# Tuning a nanobody against a fungal BolA-like protein

The starting design was a 121-residue nanobody, modelled with all three of its binding loops (CDRs) against a BolA-like protein from Agaricomycetes. Every structure and change in binding described here was computed, not measured.

Target sequence: MSAQSPPTSSSSEGPVAKSIKEKLTSLLRPSELTVTNDSWQHRHHAAMRAQGGGNGETHFTVQVVSEEFKGKTTMQRHRMIYSALSDEMSAGLHALSLKTKTSEELRKAEEGRTQS

Starting nanobody: QVQLQESGGGLVQPGGSLRLSCAASGRTSNIIASSWFRQAPGKEREFVATAYEIIDMPFYADSVQGRFTVSRDNAKNTVYLQMNSLKPEDTAVYYCAIRQLLEDGSQPDYWGQGTQVTVSS

Residues are numbered sequentially along each chain, not by an antibody scheme. The nanobody's CDR2 lay along a target helix, with Ile54 against target Met75, His78, Arg79 and Tyr82. Binder Tyr52 and Ile55 also met Tyr82, while Met57 and Phe59 reached target Ser86 and Ser90, respectively. Asn30 and Ile32 of CDR1 and Leu101 of CDR3 gathered around target Met75. Gln107, also in CDR3, hydrogen-bonded to a target strand, and framework Phe47 rested on target His94.

This design was the first lead, and a variant replaced the current lead only if it ranked higher.

## 1. Ile55Leu

With Ile55Leu in CDR2, predicted affinity decreased. Isoleucine had rested against target Tyr82, whereas the leucine variant could not be placed reliably. The two side chains are equal in size and both hydrophobic, which suggests that the position of the branch mattered.

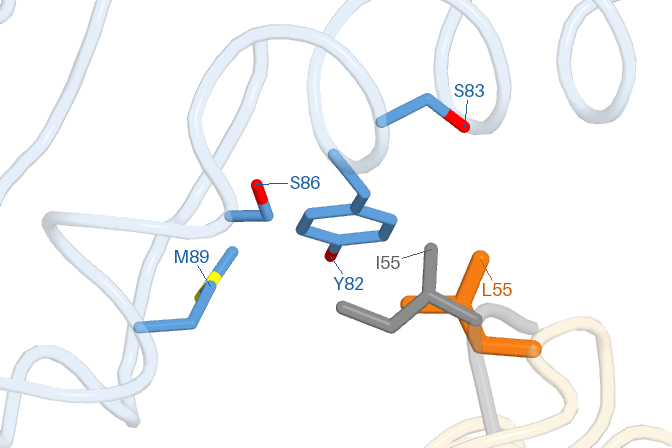
Ile55Leu near target Tyr82, Ser83, Ser86 and Met89, with the old side chain gray, the new one orange and target residues blue. These views use one predicted model apiece and draw its polar contacts as dashes; the text follows the consensus of the predictions, so the two can differ.

## 2. Tyr52Glu and Leu101Phe

Pairing Tyr52Glu with Leu101Phe sent computed binding sharply down. Tyr52 had touched target Tyr82 and Met89 and hydrogen-bonded to the His94 backbone, while Leu101 had covered target Thr74, Met75 and His78. No dependable pose remained. Either a charge on a hydrophobic patch or a bulky ring in leucine's place could have been responsible.

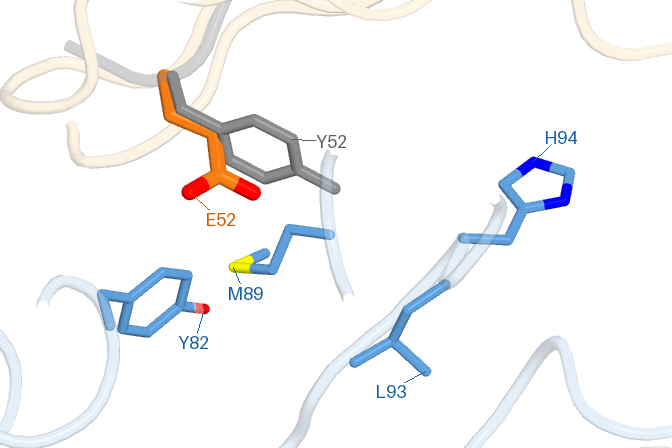
Tyr52Glu laid onto the earlier pose, beside target Tyr82, Met89, Leu93 and His94.

## 3. Leu101Ser and Gln107Phe

The design carrying Leu101Ser and Gln107Phe ranked lower, and its placement was uncertain. Gln107 had lain against target His78 and Ser97 and hydrogen-bonded to the Leu98 backbone. A phenylalanine side chain cannot make that bond, and serine offers little of leucine's nonpolar surface to target Met75, so both may have contributed.

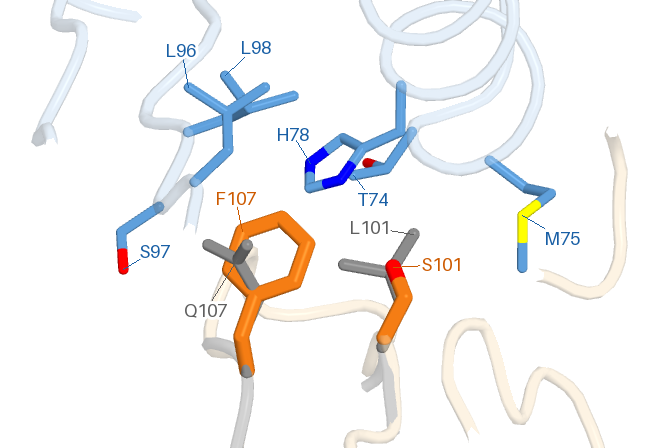
Gln107Phe and Leu101Ser laid onto the earlier pose, with target Thr74, Met75, His78 and Leu98.

## 4. Tyr52Phe, Leu101Arg and Gln107Pro

Together, Tyr52Phe, Leu101Arg and Gln107Pro left predicted affinity about the same. The nanobody, however, sat differently. Its Phe52 now met target Leu106, Arg107 and Glu110, while its Arg101 and Pro107 only grazed target Gln63 and Arg113, respectively. The tie therefore said little about the original site, and the current lead stayed.

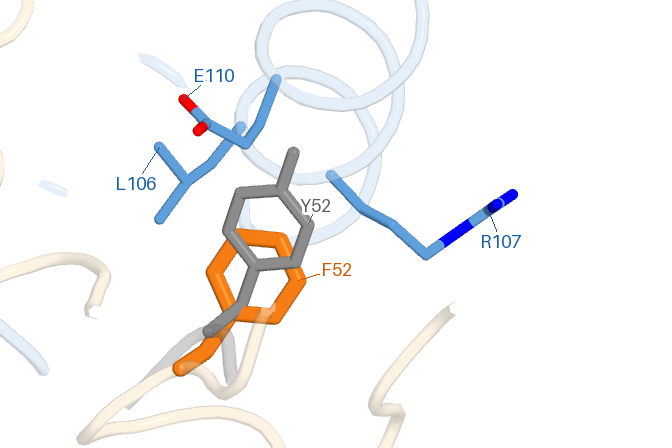
Tyr52Phe by target Leu106, Arg107 and Glu110, with the old binder laid onto the new pose.

## 5. Gln107Pro

On its own, Gln107Pro was predicted to diminish binding greatly. The model found no convincing arrangement for the complex. Proline lacks glutamine's amide and restricts the backbone, so it probably cost the hydrogen bond to target Leu98 and may also have bent CDR3.

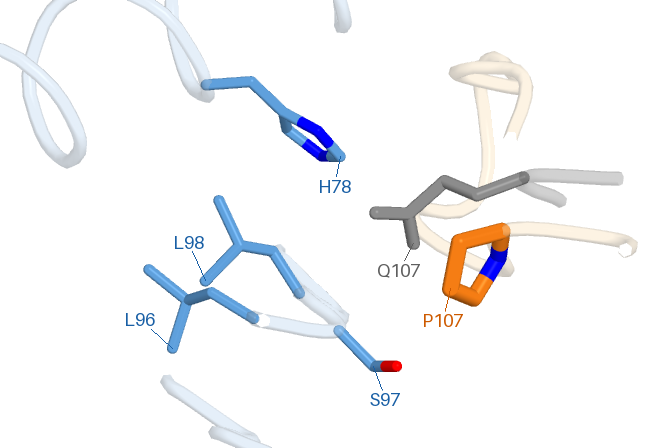
Gln107Pro beside target His78, Leu96, Ser97 and Leu98.

## 6. Ile32Leu and Leu101Asp

Ile32Leu with Leu101Asp made the nanobody less likely to bind, by the model. Both original residues had touched target Met75, and the variant had no clear position. Aspartate is a poor partner for methionine's nonpolar side chain, though its effect could not be separated from the CDR1 mutation.

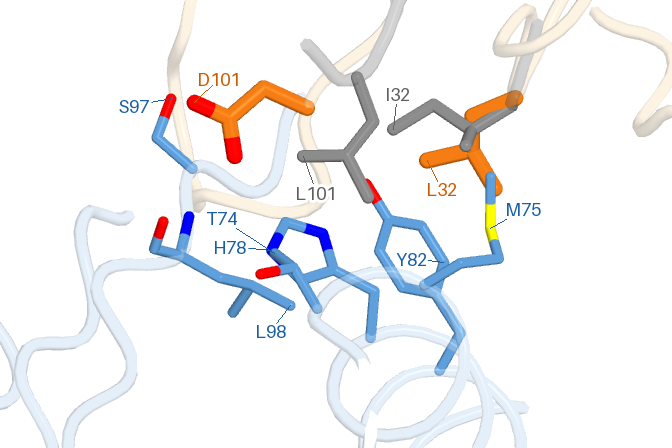
Leu101Asp and Ile32Leu laid onto the earlier pose, near target Thr74, Met75, His78 and Tyr82.

## 7. Asn30Leu

After Asn30Leu in CDR1, computed binding went down. Asparagine had leaned on target Met75, and the leucine design could not be docked with confidence. Leucine would ordinarily suit a methionine neighbor, so this contact did not explain the loss.

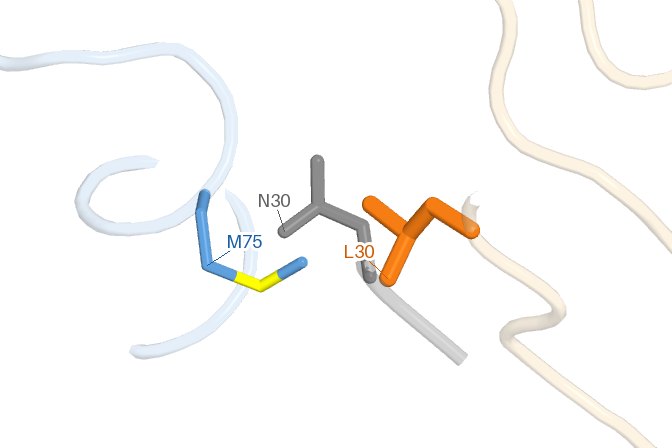
Asn30Leu next to target Met75.

## 8. Ile55Thr

Ile55Thr produced a large decrease in predicted affinity and left the pose unresolved. Threonine branches as isoleucine does, but it is smaller and polar. Taken with the leucine result, this suggested that the contact with target Tyr82 depended on both shape and hydrophobic surface.

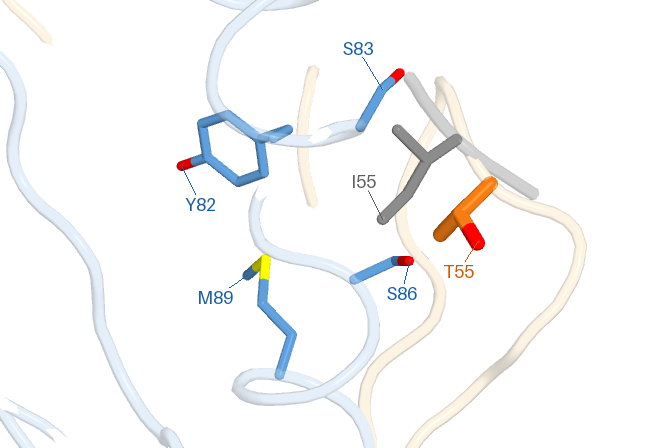
Ile55Thr laid onto the earlier pose, with target Tyr82, Ser83, Ser86 and Met89.

## 9. Arg99Lys

Arg99Lys, in CDR3, was predicted to boost binding. Arginine had brushed target Ala95, Leu96 and Ser97, and lysine made similarly light contact with Tyr82, Ala95 and Leu96. Elsewhere, binder Ile32 switched from target Met75 to Tyr82, and binder Tyr52 lost its hydrogen bond to the target's His94 backbone. The slimmer positive side chain may have let the loops settle differently. This design became the current lead.

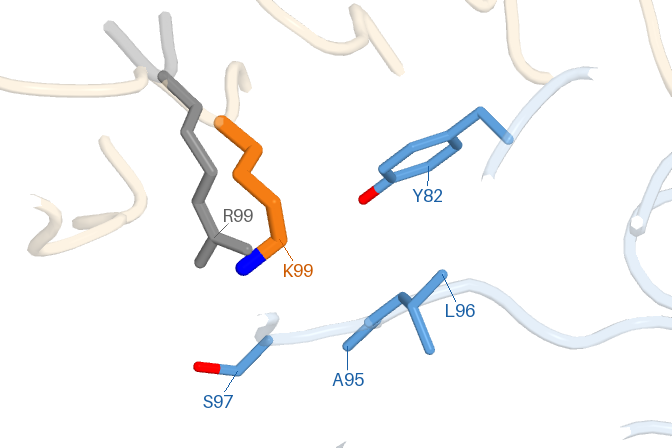
Arg99Lys among target Tyr82, Ala95, Leu96 and Ser97.

## 10. Asp56Gly, Lys99Arg and Gln107Leu

Combining Asp56Gly, Lys99Arg and Gln107Leu gave a design that ranked far lower and had no trustworthy pose. Asp56 in CDR2 had made no lasting target contact. The other mutations undid the previous gain and removed the amide beside target Leu98, either of which could have hurt.

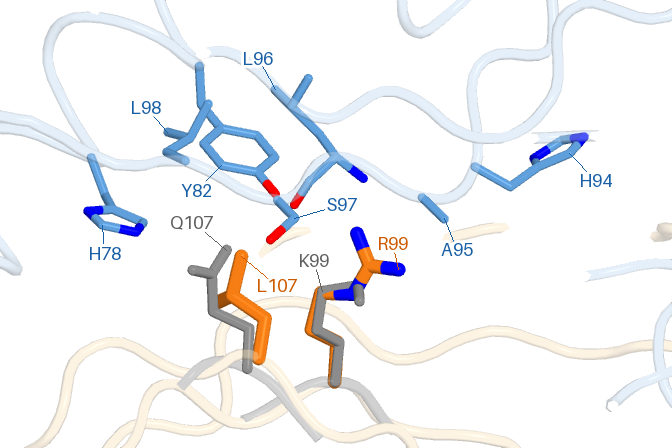
Gln107Leu and Lys99Arg laid onto the earlier pose, near target His78, Tyr82, Ser97 and Leu98.

## 11. Gly105Thr

With Gly105Thr in CDR3, computed binding went down steeply. Glycine had only skimmed target Leu98, so lost contact hardly explained why the model could no longer place the nanobody. Glycine allows unusual backbone angles, and the loop may have needed that freedom in this particular sequence.

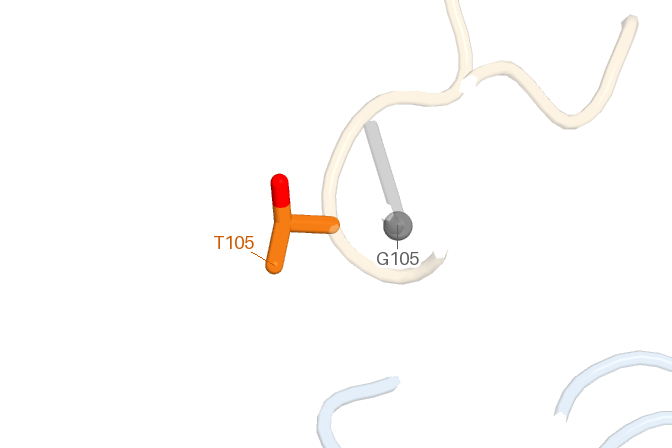
Gly105Thr laid onto the earlier pose, with no target residue close enough to draw.

## 12. Pro108Lys

The CDR3 mutation Pro108Lys decreased predicted affinity. Neither residue held a steady target contact, but the pose shifted. Binder Ile32 regained target Met75 and binder Gln107 settled against target Leu98, while Tyr52 lost a hydrogen bond to the target's Leu93 backbone that it had made in the current lead. The effect was apparently indirect.

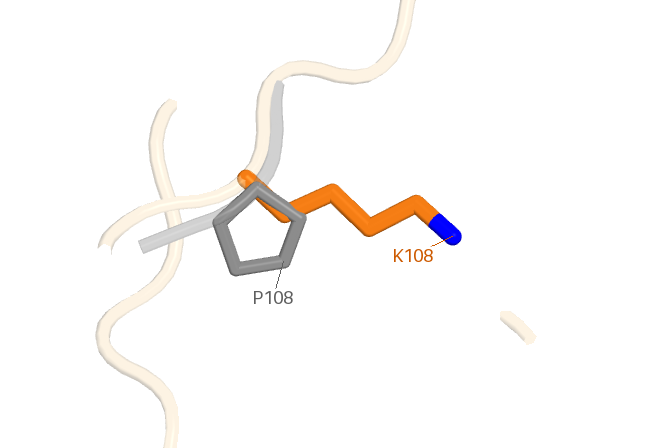
Pro108Lys with the old binder laid onto the new pose and no target residue near enough to show.

## 13. Ile32Val, Ile55Met and Gly105Val

A design with Ile32Val, Ile55Met and Gly105Val was far less likely to bind, by the model. Both isoleucines had pressed on target Tyr82, with Ile55 also reaching Ser83, and the variant's placement was doubtful. Reshaping the cover over Tyr82 and stiffening CDR3 were both plausible causes.

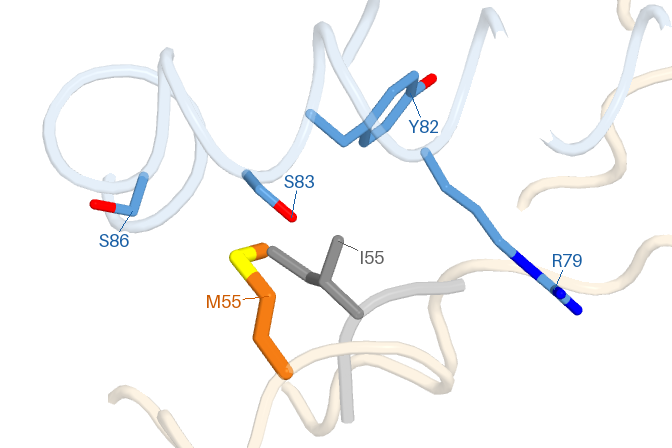
Ile55Met beside target Arg79, Tyr82, Ser83 and Ser86.

## 14. Lys99Arg, Leu101Arg and Gln107Pro

Lys99Arg, Leu101Arg and Gln107Pro together were predicted to diminish binding severely. They replaced the CDR3 residues facing the target's Met75 patch and the strand around Leu98, and no reliable pose emerged. This sequence differed from design 4 only in keeping Tyr52, so that design's alternative pose seemed to depend on Phe52.

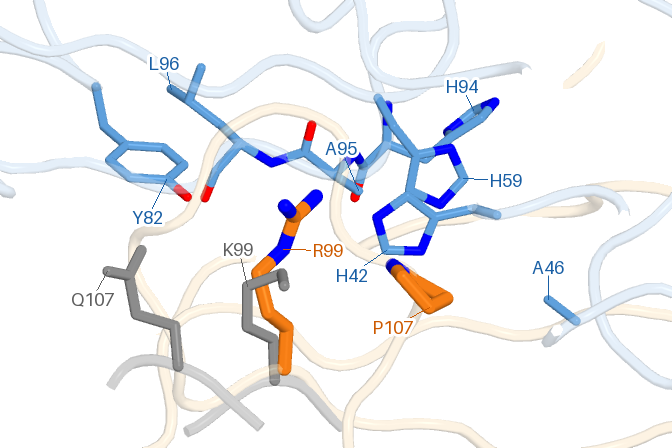
Gln107Pro and Lys99Arg laid onto the earlier pose, with target residues including His42, His59, Tyr82 and Leu96.

## 15. Ile54Gln and Leu101His

With Ile54Gln and Leu101His, the design ranked much lower. Ile54 had nestled among target Met75, His78, Arg79 and Tyr82, its backbone hydrogen-bonded to Arg79, and Leu101 had covered the adjoining patch. More polar side chains probably suited this surface poorly, although the new complex was too uncertain to show how.

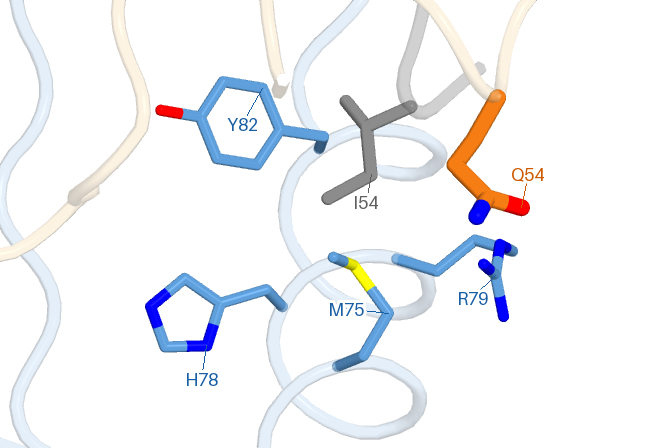
Ile54Gln laid onto the earlier pose, among target Met75, His78, Arg79 and Tyr82.

## 16. Ile55His, Lys99Leu and Gln107Tyr

Introducing Ile55His, Lys99Leu and Gln107Tyr drove computed binding far down. Rings replaced both the isoleucine on target Tyr82 and Ser83 and the glutamine bonded to target Leu98, while position 99 lost its charge. The pose was undetermined, and no single mutation could be blamed.

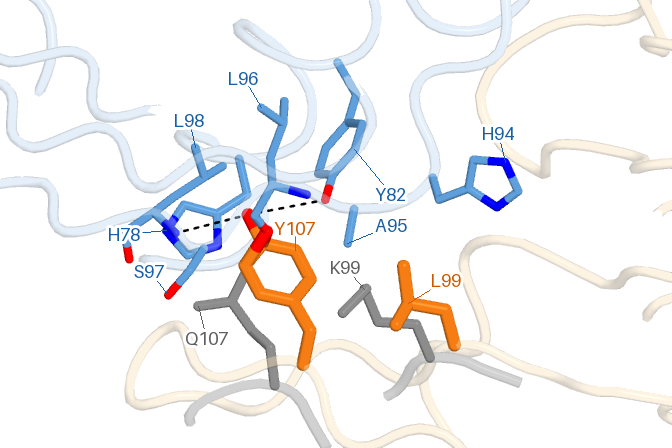
Gln107Tyr and Lys99Leu near target His78, Tyr82, Ser97 and Leu98.

## 17. Ile31Leu, Pro58Thr and Gly105Thr

When Ile31Leu, Pro58Thr and Gly105Thr came together, predicted affinity increased. The pose shifted, Thr105 came to rest on target Thr74, and binder Tyr52 lost its bond to the target's Leu93 backbone. Positions 31 in CDR1 and 58 in CDR2 had no stable target contact before or after.

Gly105Thr alone had ranked far lower, so one or both companions evidently changed its effect, perhaps by adjusting how the loops sat. All three mutations were carried forward in the current lead.

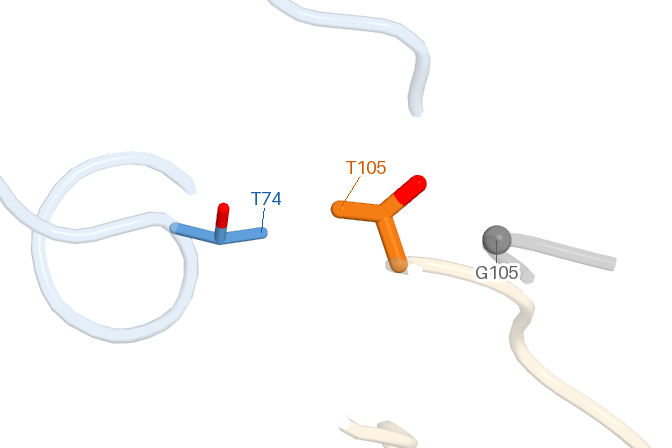
Gly105Thr next to target Thr74.

## 18. Tyr52Arg, Leu101Phe and Gln107Asn

Tyr52Arg, Leu101Phe and Gln107Asn made binding much less likely, by the model, which could not settle on a pose. Arginine put a charge where tyrosine had met target Tyr82 and Met89, and phenylalanine added bulk by target Met75. Asparagine kept the amide but may have been too short to reach target Leu98.

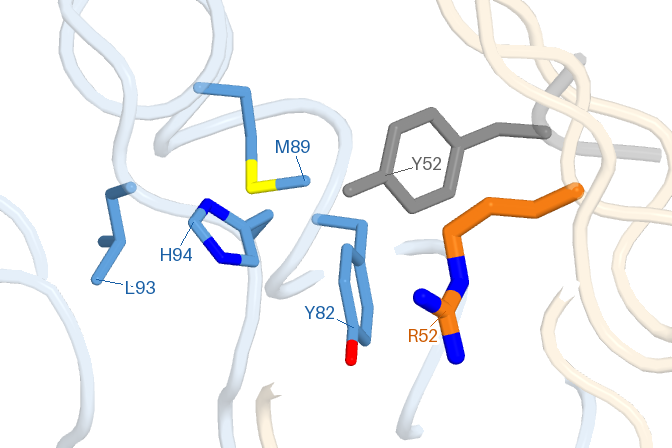
Tyr52Arg beside target Tyr82, Met89, Leu93 and His94.

## 19. Thr50Ser and Pro108Lys

With Thr50Ser in CDR2 and Pro108Lys in CDR3, computed binding went up. Neither position steadily touched the target, before or after. Yet binder Lys99 gained a hydrogen bond to target Ser97, and Gln107 gained bonds to target His78 and Tyr82, while binder Phe37 lost contact with target His94.

The pair may have aligned CDR3 better, and both were kept. Pro108Lys had lowered the ranking in design 12, so the difference could lie in Thr50Ser or in the mutations added since.

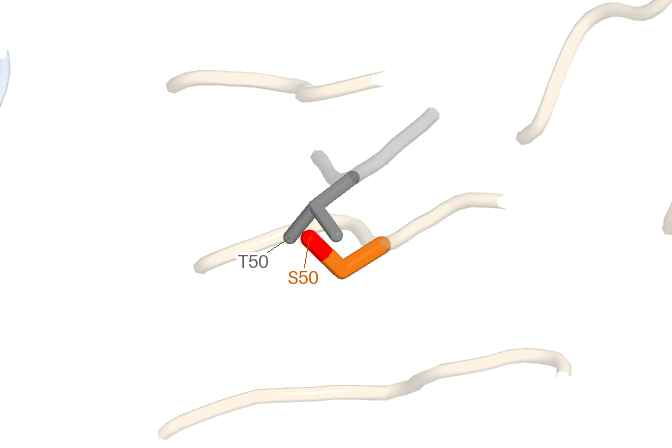
Thr50Ser, with no target residue close enough to appear.

## The best design

Design 19 was the best overall, with a confidently modelled interface and a predicted affinity far above that of the start. It carried Ile31Leu, Thr50Ser, Pro58Thr, Arg99Lys, Gly105Thr and Pro108Lys.

Final nanobody: QVQLQESGGGLVQPGGSLRLSCAASGRTSNLIASSWFRQAPGKEREFVASAYEIIDMTFYADSVQGRFTVSRDNAKNTVYLQMNSLKPEDTAVYYCAIKQLLEDTSQKDYWGQGTQVTVSS

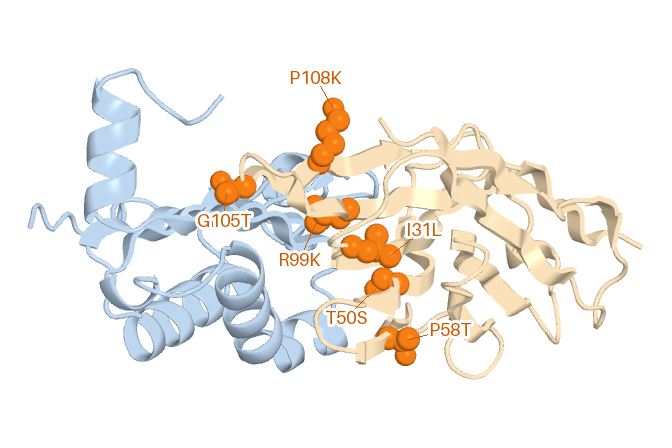
The final complex, with the target pale blue, the binder pale orange and side chains that differ from the start as orange spheres.

## What this target wants from a binder

The predictions favored hydrophobic cover along the target's helical face from Thr74 to Met89. On the binder, that meant isoleucines at 32, 54 and 55 and an aromatic Tyr52 around target Tyr82, with Leu101 and the polar Asn30 on target Met75. Binder Phe47, Met57 and Phe59 extended the interface but were never varied. The clearest preference was at position 55, where even leucine ranked lower.

Toward the target's strand, the predictions favored long hydrogen-bonding side chains: Lys99 rather than arginine near target Ser97, and Gln107 reaching target His78, Tyr82 and the Leu98 backbone. Binder Thr105 added a contact with target Thr74, but was favored only alongside mutations outside the interface.

The modelled results argued against proline at 107 in this pose and leucine at 30. Less directly, because the mutations came in groups, they also disfavored charged or polar replacements at 52, 54 and 101, and any other substitute tried for Gln107. The predicted gains came from keeping the main contact residues and changing positions around them, where a mutation that ranked lower alone could still belong to a better combination.